# Fitting a minibinder to a charged face of a phage tail assembly protein

The site on this phage tail assembly protein from Endozoicomonas poses a problem of mixed chemistry. Acids and bases lie side by side along its helices, with small hydrophobic patches between them, so a side chain that complements one charge may end up beside another that repels it. All structures and binding effects here are computed estimates, untested by experiment.

Target sequence: MSEAETYPTYQAISIQLEAPRELDNKPLSELTMRPPTTSDVVIAQSQAQNPIHKDVLLYANLTNTTEDFIQSLAFYDFKQLERAFDTFMCRVSEHVDRRALFLPKPSAATASGN

Starting 82-residue minibinder: SFGRSLEELAGFTEKEQRIELEFLLRGVRRFLEYAPYLSAGIQENIRRSYREDLEAHRQAAERFDSEEQRRLIEEIERLLNQ

Predicted complex (target, then binder):
Amino acid sequence: MSEAETYPTYQAISIQLEAPRELDNKPLSELTMRPPTTSDVVIAQSQAQNPIHKDVLLYANLTNTTEDFIQSLAFYDFKQLERAFDTFMCRVSEHVDRRALFLPKPSAATASGN
Amino acid sequence: SFGRSLEELAGFTEKEQRIELEFLLRGVRRFLEYAPYLSAGIQENIRRSYREDLEAHRQAAERFDSEEQRRLIEEIERLLNQ
């Protein structure tokens, strides 16, 4: 009974924008990507004209923003959305590990003192 | 520019290195799928860079014994040869 409640789940990813942007005249410095469903992917695929357009539509929907907003992002921030999406493209136990690595800075993990 | 070099990951655990390689390979595949819709000059520089790194990524994928990474590398090779 209680063991089932400790089983991990796909969890939303918070993305801190390197170059904040305005949406509806309000500044945004952070986006939240919810876990994708099959329907989210199918809808984006069916509406898209090409592969990058598919990802723009998909990420807009998953972050509850717009196509224009996603297209306005610095390319580094678009790459952060890709990385966030890839935290979900695995088993839930692996998602936990990917999500953790997405957030921490790797240079802080270098204990060797190089 | 499309993720971290494997050398930057030297302080990571084996699991962390495997995960970072997977993020990198998925990003490379996406960029190569996007490439026909980007300017030709940018495409060529990026394609050249990925071709130079591919053998190192193949060796890392063998070390991690990851079926998914092997498939990603095969797809990247096909996309580079288009």

The binder lays its second helix across the site, from Lys15 beside target Asp97 to Tyr37 against target Asn50 and Pro51. Each trial mutates the current lead, initially this starting design.

## Along the second helix

Trial 1 is E16H/E20N/E33K, and its predicted interface is far worse than the starting design's. Binder Glu16 and Glu20 originally rest on target Leu101, with Glu20 also pairing with target Arg83, while Glu33 only grazes target Pro51. Losing the salt bridge may matter, but the variant has no reliable placement from which to judge.

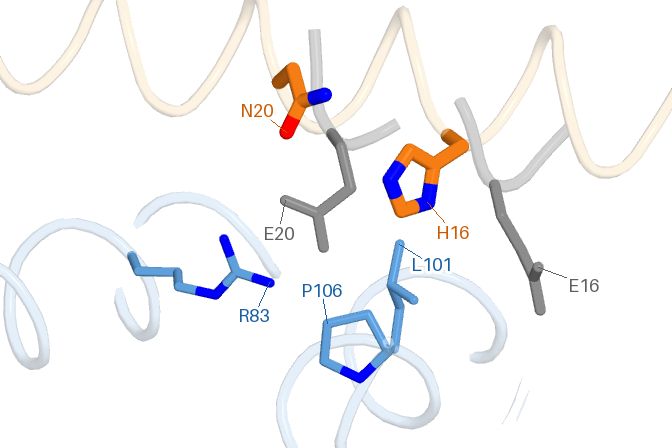
E20N and E16H, overlaid on the earlier pose near target Arg83, Leu101 and Pro106, with old side chains gray, new ones orange and target residues blue. Each close-up shows one of several predicted models, with close polar atoms joined by dashes; only those that persist from model to model count as bonds in the text.

In trial 2, F12L/E22Q/Y34Q is predicted to weaken the interaction greatly. Before mutation, binder Glu22 pairs with target Arg98, and Tyr34 covers target Pro51 and Ile52 while hydrogen bonding to Asp55 and Glu82. Phe12 has no steady contact. Glutamine supplies neither charge nor ring, though with the pose uncertain the blame cannot be divided.

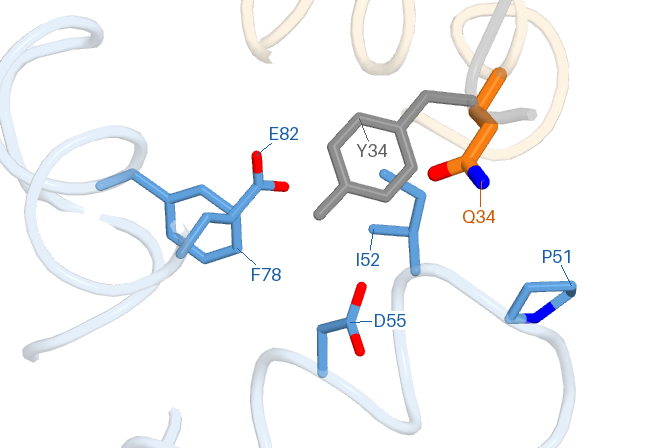
Y34Q beside target Pro51, Ile52, Asp55, Phe78 and Glu82.

Trial 3 builds F12W/R26S/D53E, which is modelled as the stronger binder. The larger Trp12 reaches from a binder loop to target Leu101. Arg26 lay against target Asp86 but close to the like charge of Arg98; Ser26 just brushes Asp86, plausibly relieving repulsion. Position 53, in the third helix, shows no steady contact either way.

Elsewhere, binder Arg4 gains a hydrogen bond to the target's Leu101 backbone and Ile46 meets target Phe75, while Glu22 loses its packing against target Arg98 and approaches Glu94. No single mutation can be credited, and all three pass into the current lead.

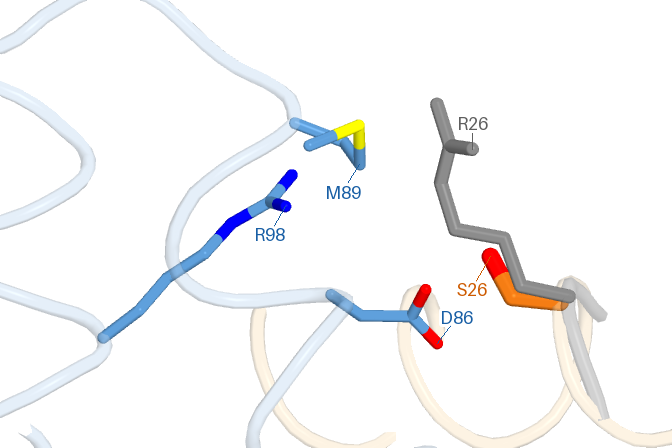
R26S near target Asp86, Met89 and Arg98.

## The central aromatics and their flanks

For F2Y/F23V/Y34V, trial 4, the computed interface is far poorer than the current lead's. Binder Phe2 had covered target Phe75 and Lys79, Phe23 had spanned target Arg83, Asp86, Thr87 and Arg98, and Tyr34 had lain on target Pro51, Ile52 and Phe78. Valines probably cannot fill the space of these rings, but the variant finds no dependable pose.

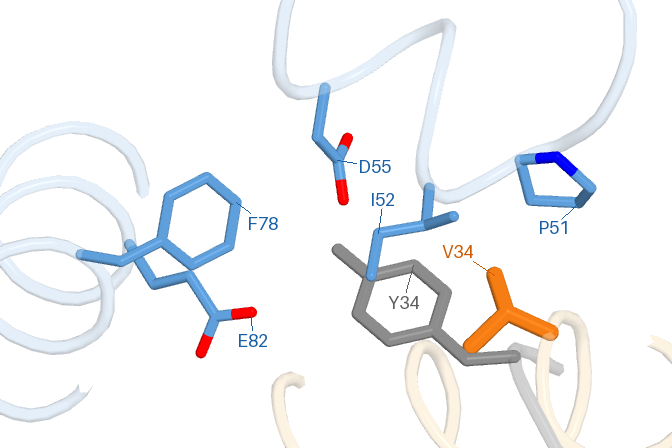
Y34V with target Pro51, Ile52, Asp55, Phe78 and Glu82.

Trial 5, R4E/K15R/E33D, is expected to weaken the interaction. Glu4 removes a positive charge near target Arg83 but gives up the backbone hydrogen bond to Leu101. Binder Arg15 loses lysine's salt bridge to target Asp97, and the shorter Asp33 scarcely reaches target Pro51. Binder Phe2 and Trp12 also slip off target Lys79 and Leu101, respectively, suggesting an accumulation of small losses.

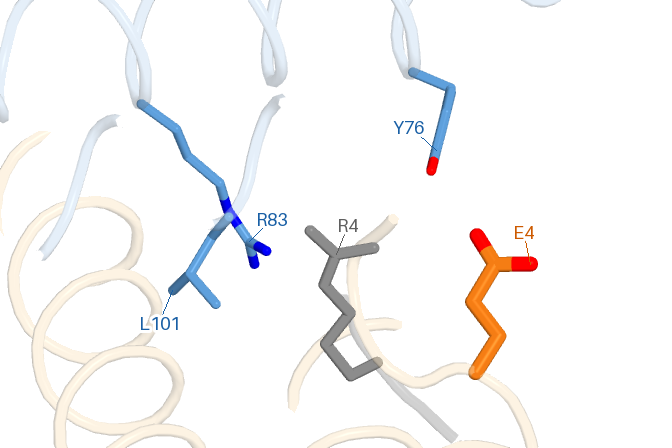
R4E near target Tyr76, Arg83 and Leu101.

The G27Y/R30V/E33L variant of trial 6 is predicted to be a much weaker binder. Binder Gly27 sits close to target Lys79 and Glu82, where tyrosine may not fit. Val30 cannot reproduce arginine's salt bridge to target Asp86, and Leu33 replaces a glutamate resting on target Pro51. Without a credible pose, these remain candidate explanations.

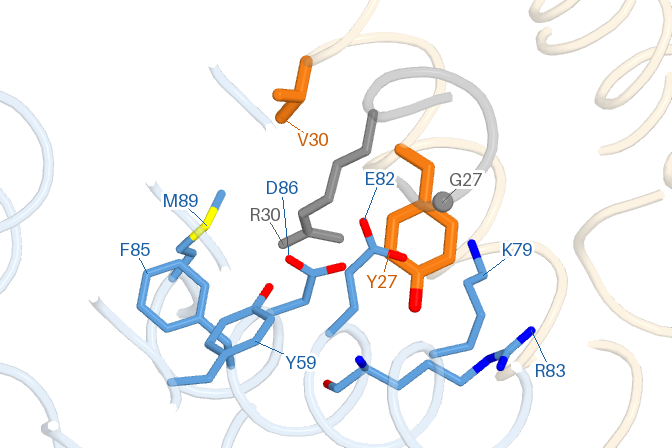
G27Y and R30V facing target Lys79, Glu82, Arg83 and Asp86.

With R18L/F23L/Y50F in trial 7, the modelled interface is likely worse than the current lead's. Leu23 keeps target Asp86 and Arg98 but loses Arg83 and Thr87. In the binder's third helix, Phe50 lacks the hydroxyl that bonded to target Lys79 and loses the packing too. Position 18 has no steady partner before or after. New salt bridges from binder Arg30 to target Asp55 and Glu82 apparently fail to compensate.

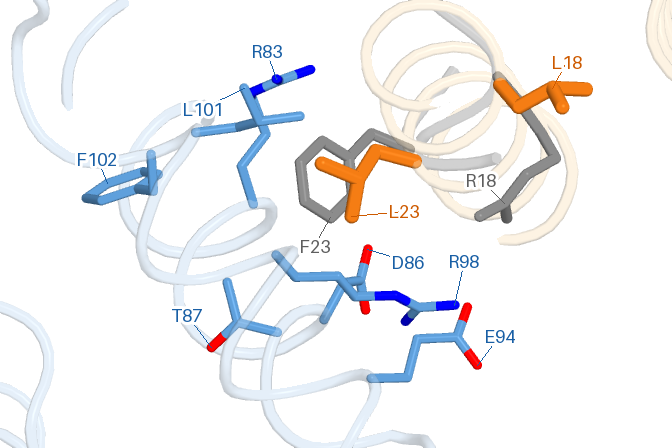
F23L and R18L with target Arg83, Asp86, Thr87, Glu94 and Arg98.

Trial 8 makes Y34R alone, which weakens the predicted interaction. Arginine converts the hydrogen bonds with target Asp55 and Glu82 into salt bridges and stays on Ile52, but leaves Pro51 and Phe78 and approaches the positive Lys79. Binder Arg4 loses its backbone bond and Tyr50 its packing, although Trp12 gains target Lys105. Here the charge pairs seem not to repay those losses.

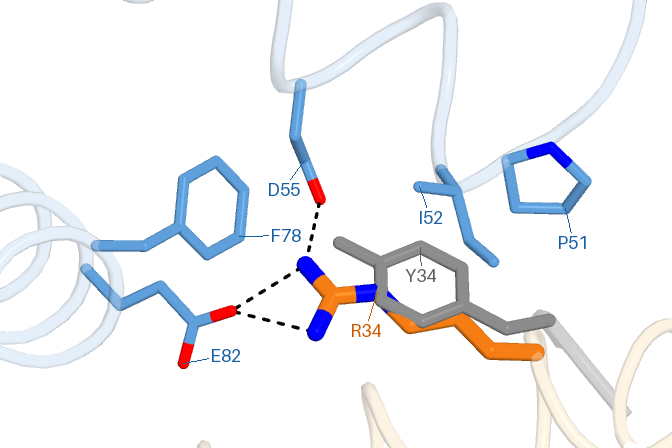
Y34R among target Pro51, Ile52, Asp55, Phe78 and Glu82.

Trial 9's K15R/F23L/Y50F variant is computed to bind far more weakly. Arg15 retains the salt bridge to target Asp97 without lysine's packing, Leu23 holds only target Asp86, and Phe50 merely skims target Lys79. F23L and Y50F have now lost together twice, which casts suspicion on the pair without separating them.

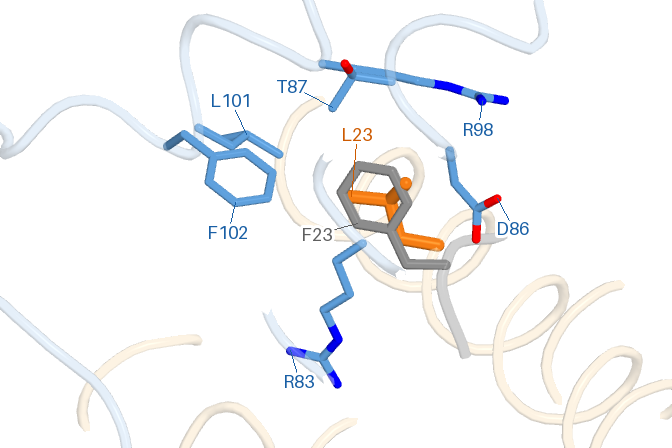
F23L against target Arg83, Asp86, Thr87 and Arg98.

## Around target Pro51 and Ile52

For trial 10, S26G/R30Y/L38R, the predicted interface falls far below the current lead's. The mutations remove binder Arg30's pairing with target Asp86, put a charge where Leu38 touched target Ile52, and replace Ser26 with glycine, which tends to loosen helices. Any could contribute, and the new contacts cannot be placed reliably.

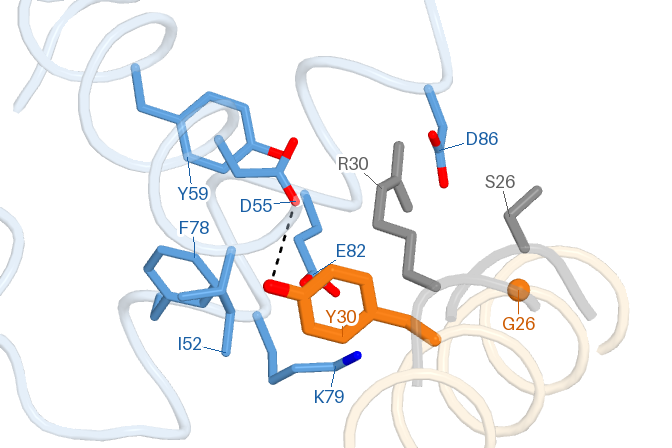
R30Y and S26G near target Asp55, Tyr59, Glu82 and Asp86.

Trial 11 isolates Y34V, which sharply weakens the modelled interaction. Valine still touches target Pro51 and Ile52, but loses Phe78 and cannot hydrogen bond to Asp55 or Glu82. Even with binder Trp12 gaining target Lys105, a small hydrophobe appears insufficient at position 34.

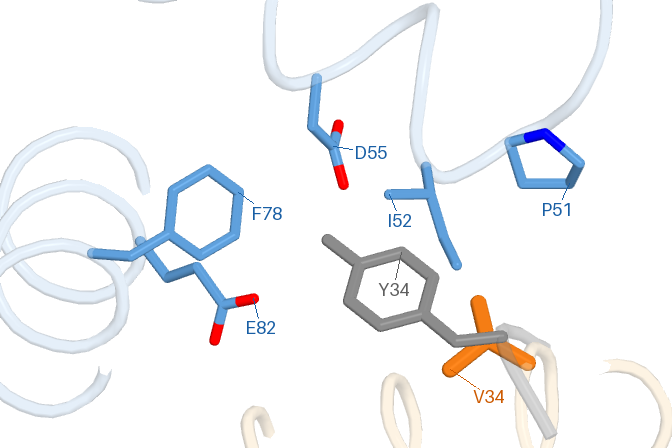
Y34V facing target Pro51, Ile52, Asp55, Phe78 and Glu82.

Trial 12 builds Y34R/H57N/A61S, predicted to be the stronger binder, and it becomes the current lead. Arg34 keeps tyrosine's packing on target Pro51 and Ile52 and forms a salt bridge with Asp55, despite nearby Lys54 and lost contact with Phe78 and Glu82. Binder Arg30 now pairs with target Glu82.

Binder positions 57 and 61 make no steady target contact before or after. Since Y34R alone fared worse, one or both of these third-helix mutations matter, perhaps by adjusting how the helices sit, though the contacts do not reveal how.

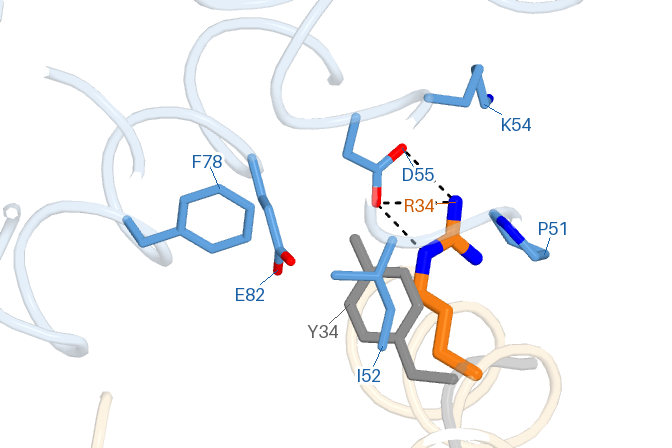
Y34R beside target Pro51, Ile52, Lys54 and Asp55.

## The third helix and the interface's charge pairs

For K15H/I46F/E53L, trial 13, the computed interface is far worse than the current lead's. His15 exchanges a salt bridge with target Asp97 for a hydrogen bond, while Phe46 rests on target Phe75 as isoleucine did. Leu53 drops the salt bridge that Glu53 makes with target Arg83 in this lead. The cost could lie in charge pairing or in accommodating the hydrophobes; the trial cannot distinguish them.

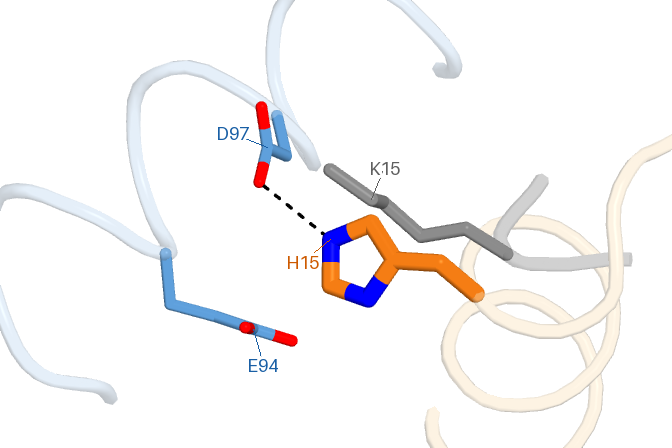
K15H near target Glu94 and Asp97.

Trial 14, E62R, leaves the predicted interaction about the same. Neither side chain at this third-helix position engages the target, which probably explains why charge reversal is tolerated. The mutation is not carried forward.

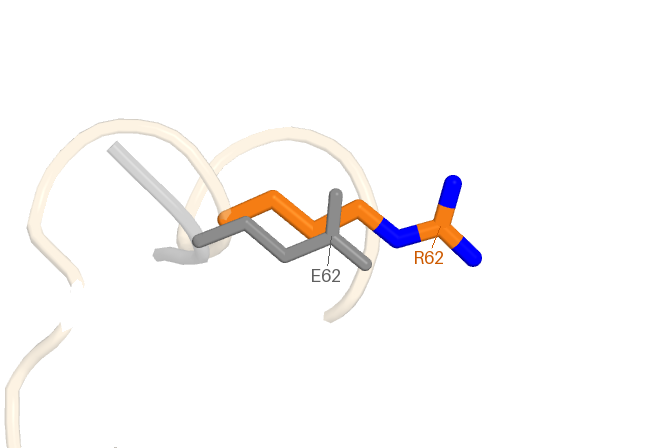
E62R, with no target residue close enough to draw.

The E8R/R34E/L38K variant of trial 15 is modelled as the weaker binder. Glu34 keeps target Ile52 but loses Pro51 and sets a negative charge beside Asp55 and Glu82, a likely source of repulsion. Binder Arg30 also loses its bridge to target Glu82. Lys38 still lies on target Ile52, and position 8 stays out of contact.

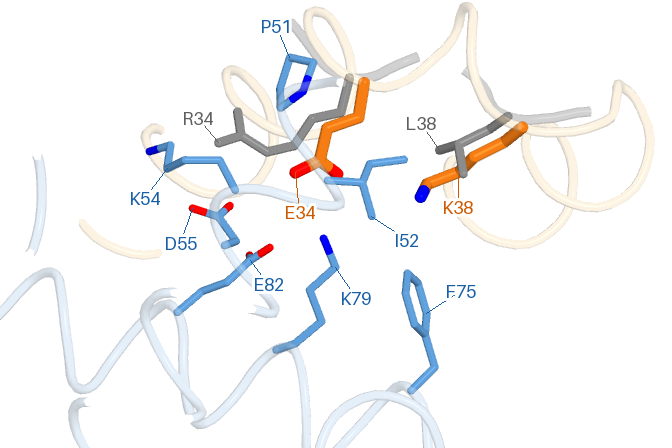
R34E and L38K near target Ile52, Lys54, Asp55 and Glu82.

With R30Q alone in trial 16, the predicted interface is far worse. Arginine lay along target Glu82 and formed salt bridges with Glu82 and Asp86, whereas glutamine offers only a hydrogen bond to Asp86. This acidic pair appears to need a long, positive side chain.

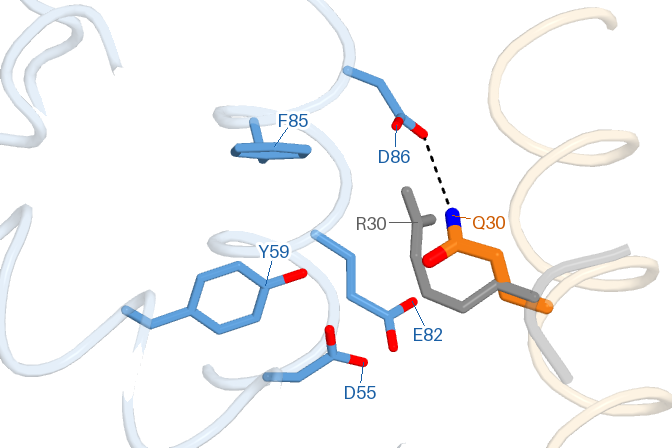
R30Q beside target Tyr59, Glu82, Phe85 and Asp86.

Trial 17, Y37F, is expected to leave binding essentially unchanged, and the current lead keeps tyrosine. The ring stays on target Asn50 and Pro51, although its Ile52 contact and binder Arg30's bridge to target Glu82 disappear. The hydroxyl seems dispensable.

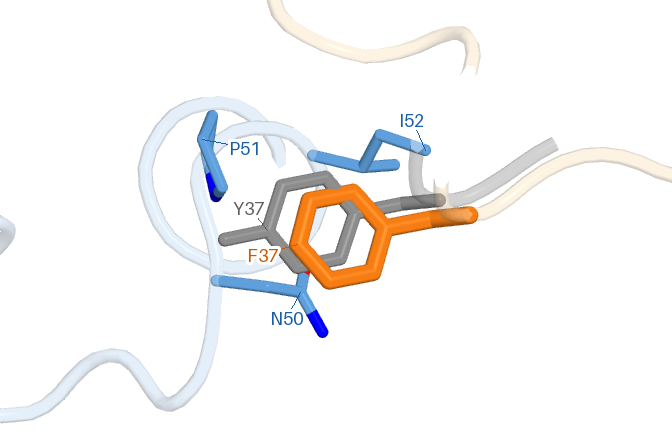
Y37F against target Asn50, Pro51 and Ile52.

Trial 18 builds F2L/R4Y/I19F, a much weaker binder by prediction. Leu2 keeps target Phe75 but loses Lys79. Tyr4 only brushes target Tyr76 and Arg83, giving up arginine's hydrogen bonds to the backbone of Leu101 and Phe102. Phe19 meets target Asp97, Arg98 and Leu101 as isoleucine did, but its bulk may disturb its neighbors. Binder Arg18 and Arg30 lose their respective bridges to target Glu94 and Glu82.

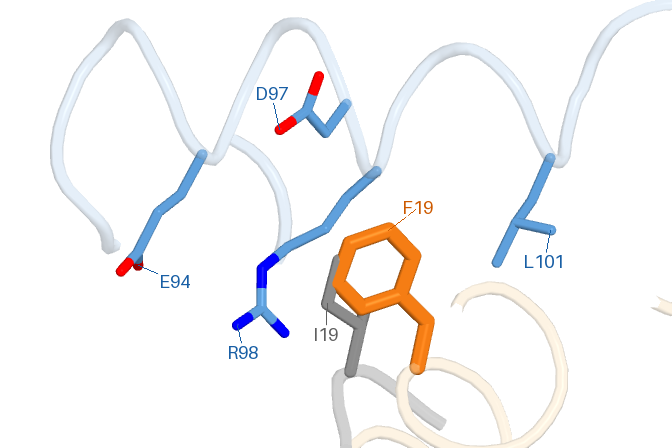
I19F among target Glu94, Asp97, Arg98 and Leu101.

For E53D, trial 19, the modelled interface is likely better than the current lead's, and the mutation is kept. It restores the starting aspartate, which gives up glutamate's salt bridge to target Arg83 and makes no steady contact of its own. The contacts do not explain this gain.

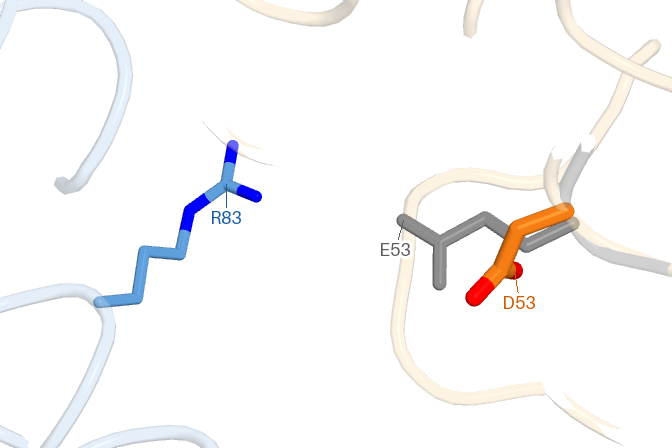
E53D near target Arg83.

## What this surface asks of a binder

The best design is the product of trial 19. It carries F12W/R26S/Y34R/H57N/A61S and has a confidently modelled interface, predicted to be far better than the starting one.

Final sequence: SFGRSLEELAGWTEKEQRIELEFLLSGVRRFLERAPYLSAGIQENIRRSYREDLEANRQASERFDSEEQRRLIEEIERLLNQ

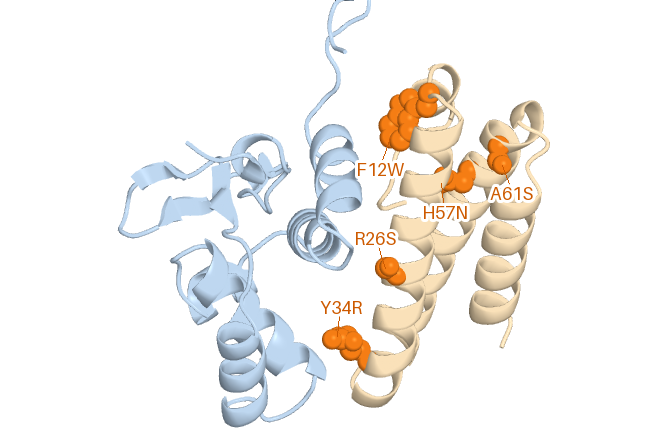
The final complex, with the target pale blue, the binder pale orange and side chains that differ from the start as orange spheres.

The predictions favor a second helix that matches the target's charges locally. The clearest case is binder Arg30 facing target Glu82 and Asp86. Position 34 needs a side chain that both covers target Pro51 and Ile52 and bonds to Asp55: tyrosine serves, and arginine is favored over it only alongside H57N/A61S. Position 37 accepts either tyrosine or phenylalanine.

With less certainty, because the mutations came in groups, the predictions favor binder Phe23 across the center, Ile19 and Trp12 on target Leu101, and serine at 26. Binder Lys15, Glu20 and Glu22 complement target Asp97, Arg83 and Arg98, respectively, while the binder's Phe2, Arg4 and Tyr50 add packing and hydrogen bonds at the flanks.

They argue against neutralizing position 30, placing a small or acidic residue at 34, or trimming the side chains at 23 and 50 together. They also give no reason to pursue every available salt bridge, since the preferred residue at 53 makes none.